# Antibody substitutions at the surface of an MpsC domain

The starting design was an antibody Fv that lay across the β-strands of its target, with CDR-H3 reaching a neighbouring helix. The target was the Na+-translocating membrane potential-generating system MpsC domain-containing protein from Epulopiscium sp. Nele67-Bin004.

Target sequence: MKRNIKKVSKIVNELTMFLLEHQSTNIKVGVRNFDDKVVITAVAEDIEKMDIAVTNLKKSLSYPRTREIEEYCWELTGESETESGLAIVGSMVDEATIDYDETQLYVQLTRLIKK

Starting design: VH: QVQLQESGPGLVKPSETLSLTCTVSGGSLSSDVYQWGWIRQPPGKGLEWIGSILNSGSTDYNPSLKSRVTISVDTSKNQFSLKMNSMTAADTAVYYCARQDLIKIGPKVYTRTHSNDYWGQGTLVTVSS VL: QSALTQPPSVSGAPGQRVAISCTGSSAALENRLFIHWYQQLPRTAPKLLIYGRKTRQSGVPDRFSGSQSGTSASLVITGLQPEDEADYFCQSYDVDDFALVFGTGTKVTVL

Modelled complex:
């Protein structure tokens, strides 16, 4: 099984858990594969405490993606006891876009394929 | 106050390449908090987005036009440009450049509303023999 | 490829209320997070009125309001003025095509 497939699946899982923890009533997730990148999108309705959710997303998704950090965070996945998995998401993506209003949240994550 | 101004030929022959430049004043293309776009409007018709560019050179294009469009940026001149190949009569339109909201809110994290907050005055491009 | 559909025209007398709808296909609008609205006066460039569904751009009078629900969005003009006679366009971002999409446009006539 390819490690890239597992990493994309982990991103989707952690993002979905985060949105559900913010009491979203409706989540739509998309995964698009391109030759040079994977783009992951989520639209979530009825997010509670939107300002807190956006602050947490901004902080976690700002975590740098370097080969060393990405591999270190990946090796710790099964050993982490923290409740926040979004830092591992940040270590696996190159760019994030967040759009929101009072109740709806949109997240777009871009993972470049480096080979 | 940010101002955008289109420049280029108003007449293009069929099958030739359109080349337009947008000059930005009152703001900087070196900023990474906006992206810059081209939009067109055939006479008496609606608006069609052509494409957008970041100051890094990263582009997005309308899928229906992607095969013949190139957008580029020259930060030293505070300009961005549109090239569109293989022009036909259907490409006759007013061409606008615009600033598009892209706000950096953290390292590698942006908030985009995908709105066009400043527009140039537009330039009519006619495709005719 | 999917367009946002608007009525071709609406009209009202000064002081009246007019509403402009913006409707997408079932999948298209559900995937378009926020609707923006533009006013285009005759022979001028479009001007941003409303962004993010309902936020008025600086300098836009409060008689302009926006809302969005499900597969539909609406721009409402109350207290219609002669200077409001213009074309109005909605615009969204299509997350499937990574593309900005404009509505078909609505001409507002002040009687």
């Amino acid at each position: 099984m390819k490690r890239n497939i597992k990493k994309v699946s982990k991103i989707v899982n952690e993002l979905t858990m985060f949105l559900l923890e913010h009491q979203s009533t409706n989540i739509k997730v998309g995964v698009r594969n391109f030759d040079d990148k994977v783009v992951i999108t989520a639209v979530a309705e009825d997010i509670e405490k939107m300002d807190i959710a956006v602050t947490n997303l901004k902080k976690s998704l700002s975590y740098p993606r370097t080969r060393e950090i990405e591999e270190y965070c990946w090796e710790l996945t099964g050993e982490s006891e923290t409740e926040s998995g979004l830092a591992i998401v940040g270590s696996m993506v190159d760019e994030a876009t967040i759009d929101y209003d009072e109740t709806q949240l949109y997240v777009q994550l871009t993972r470049l394929i480096k080979k | 106050q940010v101002q955008l101004q289109e420049s280029g030929p108003g007449l293009v022959k069929p099958s030739e390449t359109l080349s337009l430049t947008c000059t930005v004043s009152g703001g900087s293309l070196s900023s990474d908090v906006y992206q810059w776009g081209w939009i067109r409007q055939p006479p008496g018709k609606g608006l069609e987005w052509i494409g957008s560019i970041l100051n890094s050179g990263s582009t997005d294009y309308n899928p229906s036009l992607k095969s013949r469009v190139t957008i580029s940026v020259d930060t030293s001149k505070n300009q961005f440009s549109l090239k569109m190949n293989s022009m036909t009569a259907a490409d006759t339109a007013v061409y606008y450049c615009a600033r598009q909201d892209l706000i950096k809110i953290g390292p590698k994290v942006y908030t985009r509303t995908h709105s066009n907050d400043y527009w140039g005055q537009g330039t009519l491009v006619t495709v005719s023999s | 490829q999917s367009a946002l559909t608007q009525p071709p025209s609406v009209s009202g007398a000064p002081g009246q209320r007019v509403a402009i709808s913006c409707t997408g296909s079932s999948a298209a609008l559900e995937n378009r997070l926020f609707i923006h609205w533009y006013q285009q006066l005759p022979r001028t460039a479009p001007k941003l009125l409303i962004y993010g569904r309902k936020t008025r751009q600086s300098g836009v009078p409060d008689r302009f309001s926006g809302s969005q629900s499900g597969t539909s969005a609406s721009l409402v003009i109350t207290g219609l003025q002669p200077e409001d006679e213009a074309d109005y366009f909605c615009q969204s971002y299509d997350v499937d095509d990574f593309a900005l999409v404009f509505g078909t446009g609505t001409k507002v006539t002040v009687l």

Binder residues carry H: or L: for the heavy or light chain, and target residues have no prefix. Numbering is sequential along each chain. All structures and binding effects here are a model's plausible estimates, and none was measured.

H:Lys108 and H:Tyr110 paired backbone to backbone with the target at Ala96 and Ile98, much like an added strand, while H:Val109 rested against Leu61 and Ser62 of the helix. L:Arg53 and L:Lys54 formed salt bridges with Asp101 and Glu102, and L:Phe98 lay on Phe34 and Val39. This design was the first reference.

## 1. H:H114F

H:His114, in CDR-H3, had no lasting contact with the target. Its substitution by phenylalanine was predicted to enhance affinity, and this design became the reference. The new ring packed against Tyr106, and H:Arg112 gained a backbone hydrogen bond with Ile98. A less polar ring probably suited this aromatic patch better.

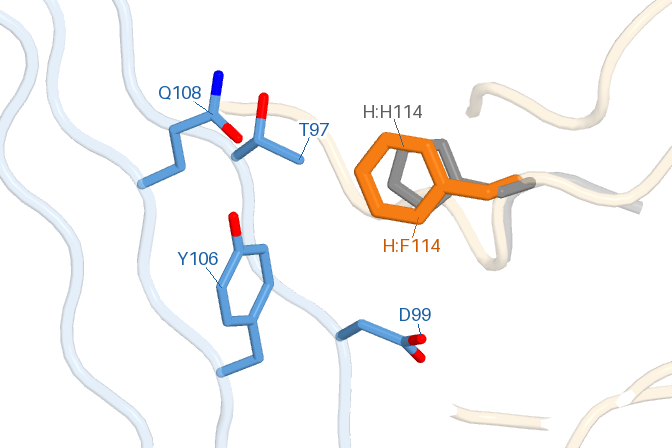
H:H114F is shown near Thr97 and Tyr106, with the old side chain gray, the new one orange and target residues blue. Only one of the repeated predictions is pictured each time, with dashes for its possible hydrogen bonds; some don't hold up in repeat predictions, and the text doesn't count them.

## 2. H:R112N and L:V95T

H:Arg112 hydrogen-bonded to Thr97, packed against it and paired with the Ile98 backbone, while L:Val95 touched Tyr106. In the model, the substitutions together seemed to favor complex formation, and both were carried forward. H:Asn112 only grazed the strand, L:Thr95 stayed on Tyr106, and the H:Pro107 backbone gained a hydrogen bond to Ser62. These contacts did not readily explain the gain, and neither substitution could be credited alone.

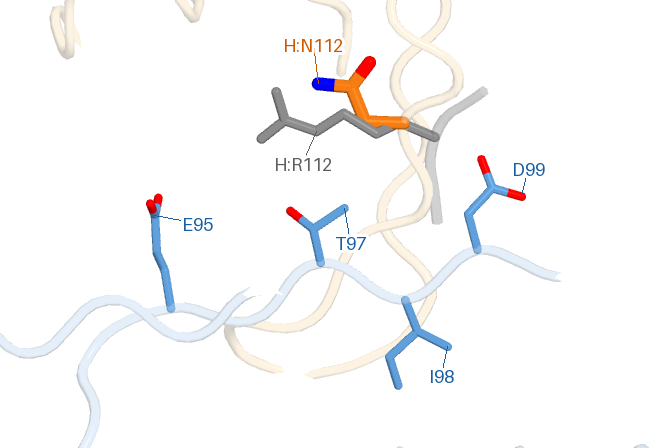
H:R112N is shown with Glu95, Thr97, Ile98 and Asp99.

## 3. L:R32E

In the reference, L:Arg32 of CDR-L1 formed salt bridges with Glu45 and Asp101, hydrogen-bonded to Thr103 and leaned on Gln104. The glutamate variant was predicted to bind less tightly and was dropped. L:Glu32 held no steady contact, probably because the acidic residues that attracted arginine repelled it.

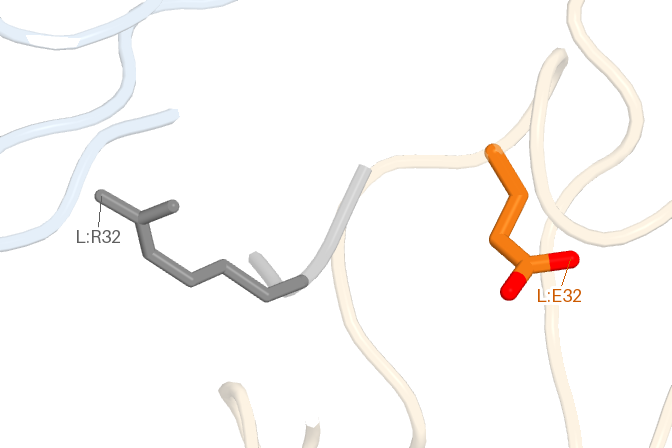
L:R32E is shown with the old binder laid onto the new pose and no target residue close enough to draw.

## 4. H:Y110V and L:D97L

H:Tyr110 lay against Glu95 and paired with the backbone of Ala96 and Ile98, whereas L:Asp97 of CDR-L3 only brushed the target's Arg32. The substitutions were computed to reduce affinity greatly, so the reference stood. The binder could not be placed reliably, leaving no contacts to interpret and no way to divide the blame.

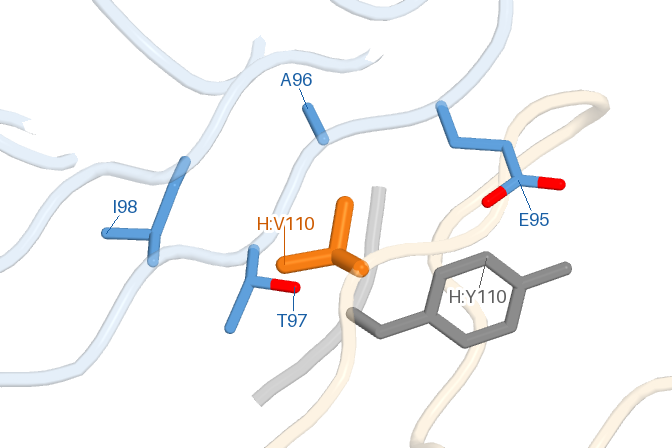
H:Y110V is shown with Glu95, Ala96, Thr97 and Ile98.

## 5. H:D32I, H:Y110V and H:T113N

Besides the strand-pairing H:Tyr110, this design replaced H:Asp32 of CDR-H1, which had no stable contact, and H:Thr113, which grazed Asp99. Relative to the reference, the set seemed to strongly disfavor the modelled complex and was discarded. Again no trustworthy pose emerged. Suspicion fell on H:Y110V, shared with the previous design.

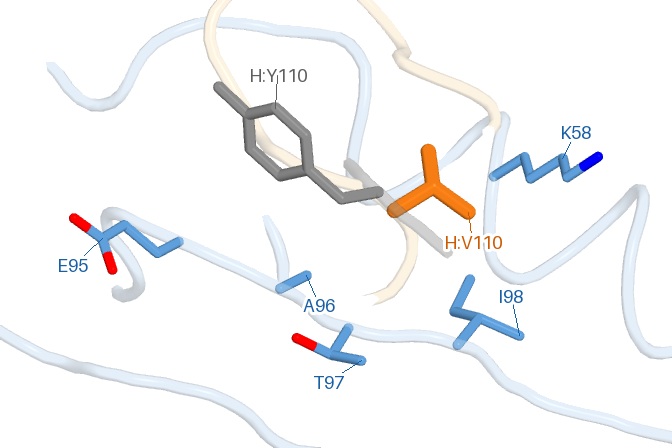
H:Y110V is shown with Lys58 and the stretch from Glu95 to Ile98.

## 6. H:Y110V

Here H:Tyr110, with its Glu95 packing and backbone pairing, was replaced alone. The variant was predicted to bind far less tightly than the reference and was rejected. Its position on the target was uncertain. Valine was therefore enough to cause such a loss, although it generally suits β-strands, which suggested that the tyrosine side chain itself mattered.

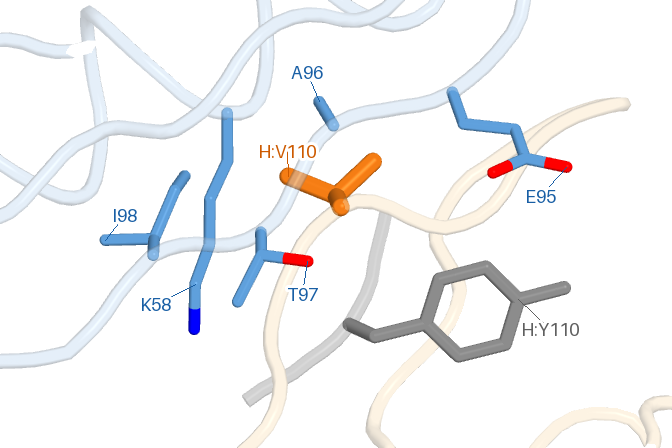
H:Y110V is shown beside Lys58, Glu95, Ala96 and Ile98.

## 7. L:R53K

L:Arg53, in CDR-L2, formed a salt bridge with Asp101. Lysine was predicted to be roughly neutral for affinity, and the reference kept arginine. L:Lys53 made the same bridge, so positive charge apparently mattered more than the shape of the charged group.

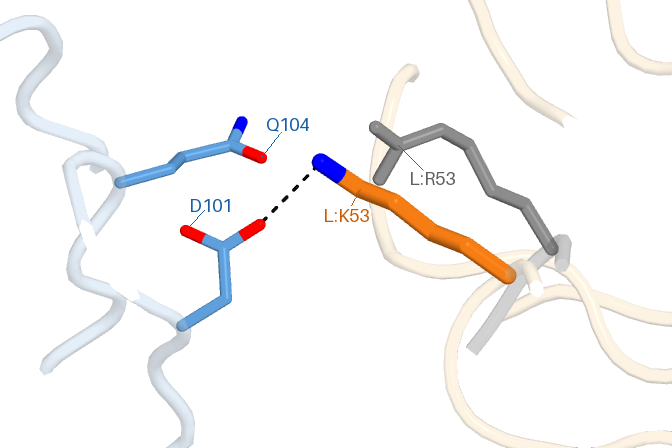
L:R53K is shown with Asp101 and Gln104.

## 8. L:Y93Q and L:F98Y

In CDR-L3, L:Tyr93 hydrogen-bonded to Gln108, and L:Phe98 covered the target's Arg32, Phe34, Val39, Thr41 and Gln108. The pair appeared to strongly disfavor complex formation in the model and was not kept. No dependable pose was found. Losing one ring or bringing a hydroxyl onto a partly hydrophobic patch might have been costly, but the effects were not separated.

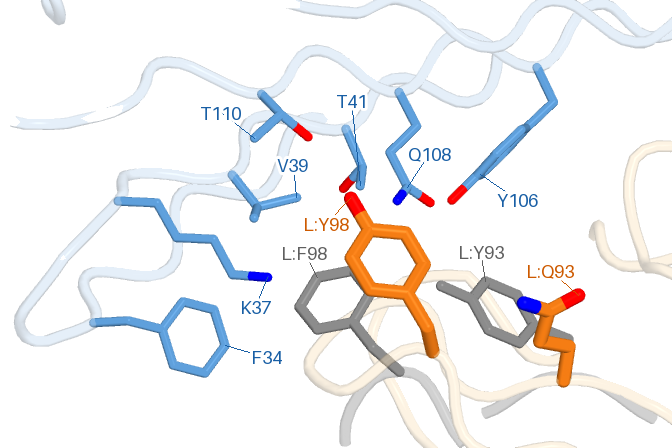
L:F98Y and L:Y93Q are laid onto the earlier design's pose, near the target's Phe34, Val39, Tyr106 and Gln108.

## 9. H:G106R

H:Gly106, in CDR-H3, made only glancing contact with Ser62. The arginine variant was computed to bind much less tightly, leaving the reference unchanged. H:Arg106 packed against Lys58 and nearby residues gained hydrogen bonds, but H:Pro107 lost its bond to Ser62 and L:Arg53 its bridge to Asp101. Placing like charges together, or losing glycine's backbone freedom, may have outweighed the gains.

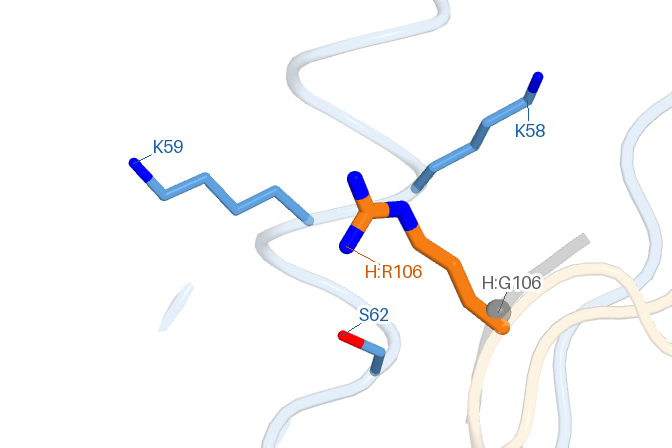
H:G106R is shown with Lys58, Lys59 and Ser62.

## 10. L:N31R

L:Asn31, in CDR-L1, rested on Tyr106. Arginine there was predicted to reduce affinity and was set aside. It scarcely reached Gln104, L:Tyr93 and L:Phe98 both lost Gln108, and L:Arg53 switched from Asp101 to Asp99. The longer side chain probably shifted how the light chain sat.

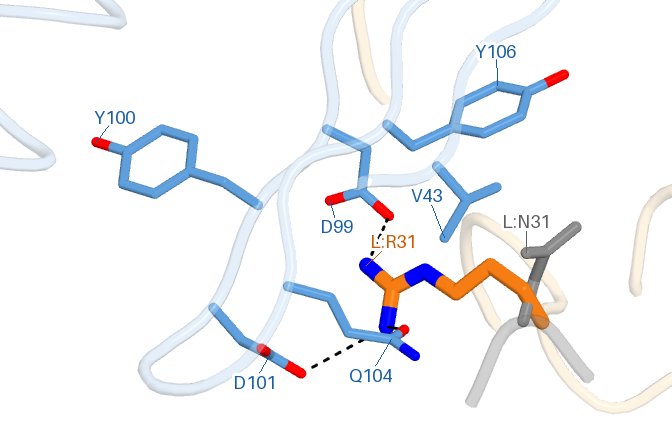
L:N31R is shown with Val43, Asp99, Gln104 and Tyr106.

## 11. L:F98L

L:Phe98 spanned the target's Arg32, Phe34, Val39, Thr41 and Gln108. Relative to the reference, leucine seemed to favor the predicted complex, and this design took its place. L:Leu98 gave up Thr41 and Gln108 but held the rest, and H:Asp60 gained a salt bridge with Lys37. A smaller hydrophobic residue may have let CDR-H2 settle closer, so touching less locally was not necessarily a cost.

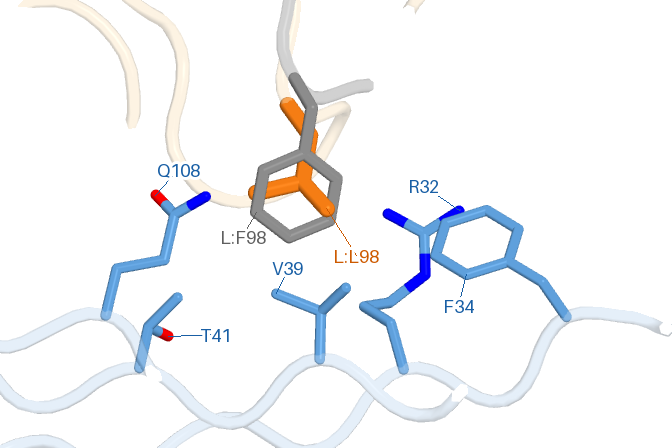
L:F98L is shown with the target's Arg32, Phe34, Val39, Thr41 and Gln108.

## 12. H:Y110V

In the new reference, H:Tyr110 made steady contact only through its backbone, with Ala96 and Ile98. The valine variant was predicted to bind far less tightly and was discarded. H:Val110 barely met those residues, and the H:Asn112 backbone lost a hydrogen bond to Asp99. Tyrosine may have supported the loop's shape even when its ring was not packed on the target.

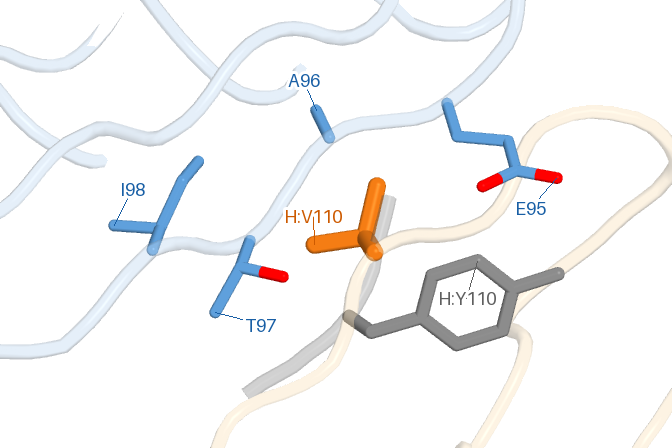
H:Y110V is shown along the strand from Glu95 to Ile98.

## 13. H:Y110V, L:R32V and L:F34A

H:Tyr110 paired with the target strand, L:Arg32 bridged Glu45 and Asp101 while contacting Thr103 and Gln104, and L:Phe34 lay on Asp99 and Tyr106. Replacing them was computed to reduce affinity sharply, and the reference remained. H:Val110 kept the backbone pairing this time and touched Thr97. L:Val32 retained only Gln104, and L:Ala34 made a backbone hydrogen bond to Asp99. Lost salt bridges and aromatic packing plausibly added to the cost of removing tyrosine.

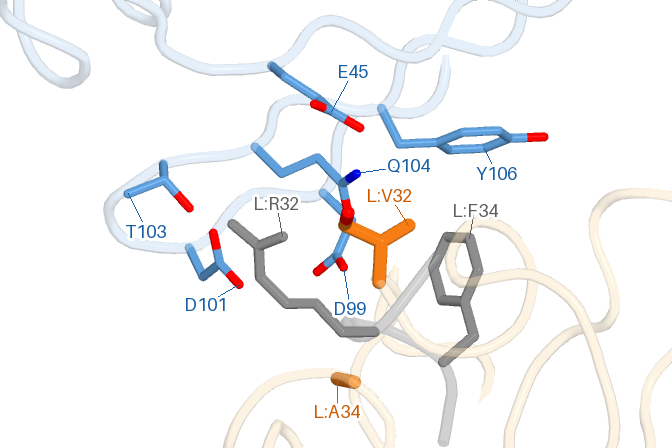
L:R32V and L:F34A are shown with Glu45, Asp99, Asp101, Gln104 and Tyr106.

## 14. H:T111I, H:D117L and L:L33I

H:Thr111 skimmed Thr97, Ile98 and Asp99, H:Asp117 had no persistent contact, and L:Leu33 packed against Asp99, Tyr100 and Asp101. The substitutions seemed to favor complex formation in the model, and all entered the reference. Local contacts changed little, but H:Asn55, H:Ser58 and the H:Ile105 backbone gained hydrogen bonds to Glu95, Lys37 and Lys58, respectively. The benefit may have come from reseating the heavy chain, though no substitution was isolated.

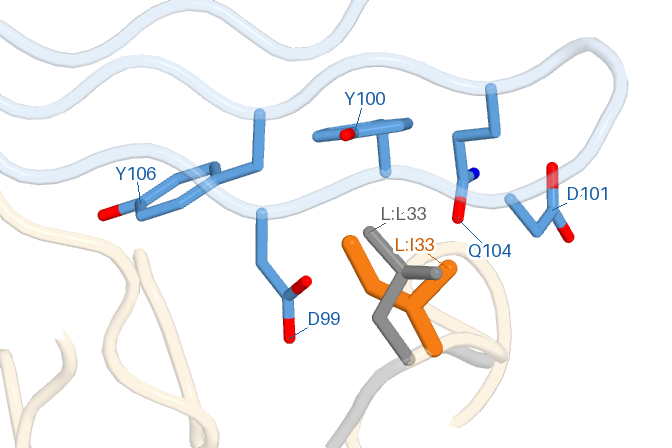
L:L33I is shown with Asp99, Tyr100 and Asp101.

## 15. H:N55V, H:S56N and H:T59I

In CDR-H2, H:Asn55 hydrogen-bonded to Glu95, H:Ser56 brushed it, and the H:Thr59 backbone bonded to Lys37. The variant was predicted to bind about as tightly as the reference and was not adopted. H:Val55 packed against Glu95, H:Asn56 hydrogen-bonded to Glu95 and Thr110, and H:Ile59 hardly touched Lys37. Gains and losses presumably cancelled.

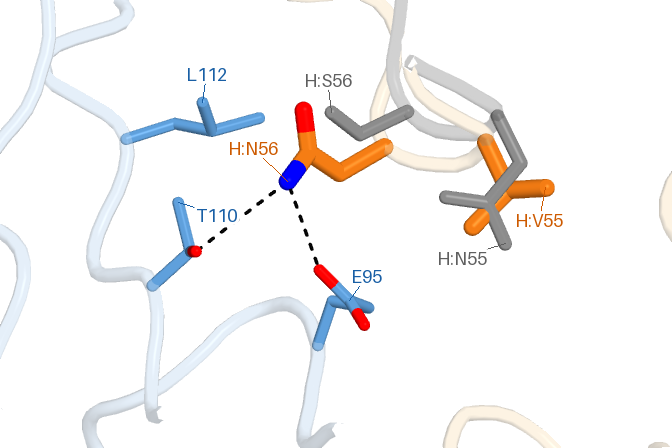
H:S56N and H:N55V are shown with Glu95, Thr110 and Leu112.

## 16. H:F114G

By now H:Phe114 rested on Thr97. Glycine was predicted to cause a large loss of affinity, so phenylalanine stayed. H:Gly114 had no steady contact, and the hydrogen bonds gained in design 14 disappeared, despite new packing by H:Ile111 and H:Asn112. Together with design 1, this suggested that a bulky nonpolar ring helped seat the loop.

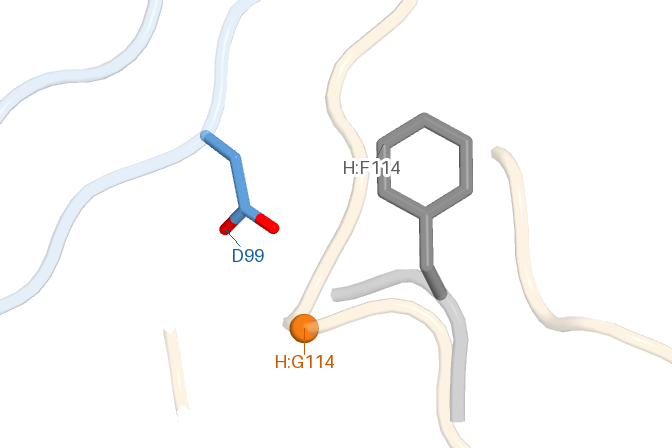
H:F114G is shown near Asp99, with the old binder laid onto the new pose.

## 17. H:Y110V, L:D96V and L:D97L

H:Tyr110 packed against Glu95 and paired with the strand, while L:Asp96 and L:Asp97 formed salt bridges with the target's Lys28 and Arg32, respectively. The substitutions seemed to disfavor the modelled complex and were not retained. The backbone hydrogen bonds survived, but both bridges were lost, and H:Val110 touched Thr97 instead of Glu95. Losing the ring and the charges may both have contributed. The contacts did not explain why the penalty was milder than in other H:Y110V designs.

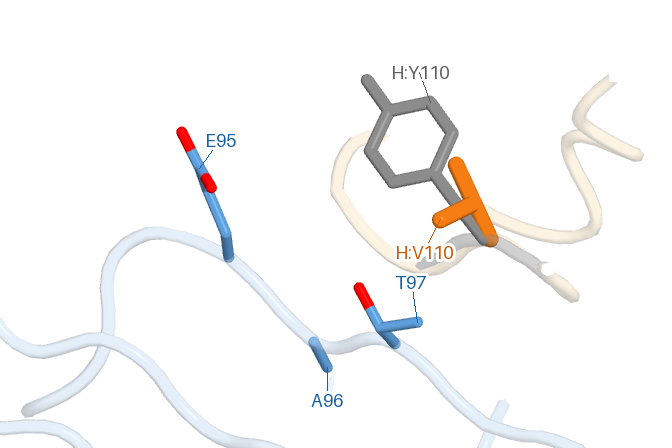
H:Y110V is shown with Glu95, Ala96 and Thr97.

## The resulting binder

Design 14 was the best overall, with a confidently modelled interface and far better predicted binding than the start. It carried H:T111I, H:R112N, H:H114F, H:D117L, L:L33I, L:V95T and L:F98L.

Final design: VH: QVQLQESGPGLVKPSETLSLTCTVSGGSLSSDVYQWGWIRQPPGKGLEWIGSILNSGSTDYNPSLKSRVTISVDTSKNQFSLKMNSMTAADTAVYYCARQDLIKIGPKVYINTFSNLYWGQGTLVTVSS VL: QSALTQPPSVSGAPGQRVAISCTGSSAALENRIFIHWYQQLPRTAPKLLIYGRKTRQSGVPDRFSGSQSGTSASLVITGLQPEDEADYFCQSYDTDDLALVFGTGTKVTVL

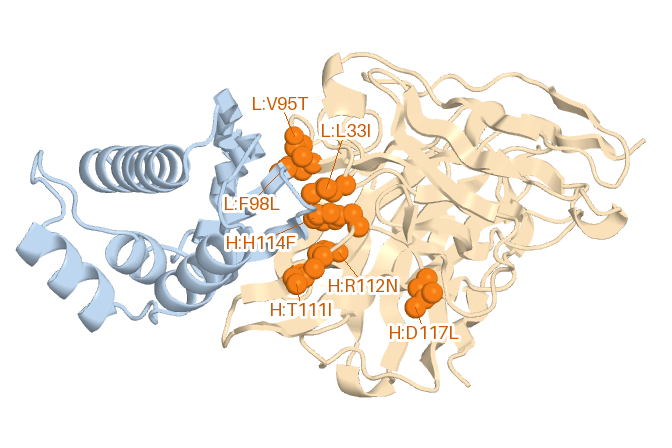
The final complex is shown with the target pale blue, the binder pale orange and side chains that differ from the start as orange spheres.

## What this target wants from a binder

The predictions favored a CDR-H3 that paired with the backbone of Ala96 and Ile98, with tyrosine at H:110, phenylalanine at H:114 and glycine at H:106. Backbone pairing alone seemed insufficient, since designs with H:Val110 fared worse even when they preserved it.

On the light chain, they favored positive charge facing Glu45, Asp101 and Glu102, with arginine at L:32 and either arginine or lysine at L:53. Leucine at L:98 suited the target's Phe34 and Val39 better than phenylalanine did. The best design also kept the rings of L:Phe34 and L:Tyr93 on Tyr106, and L:Asp96 and L:Asp97 opposite basic residues, although these were only changed in combination. CDR-H2 added polar contacts at Lys37 and Glu95 and tolerated some variation.

The predictions argued against valine at H:110, glycine at H:114, glutamate at L:32, and arginine at H:106 or L:31.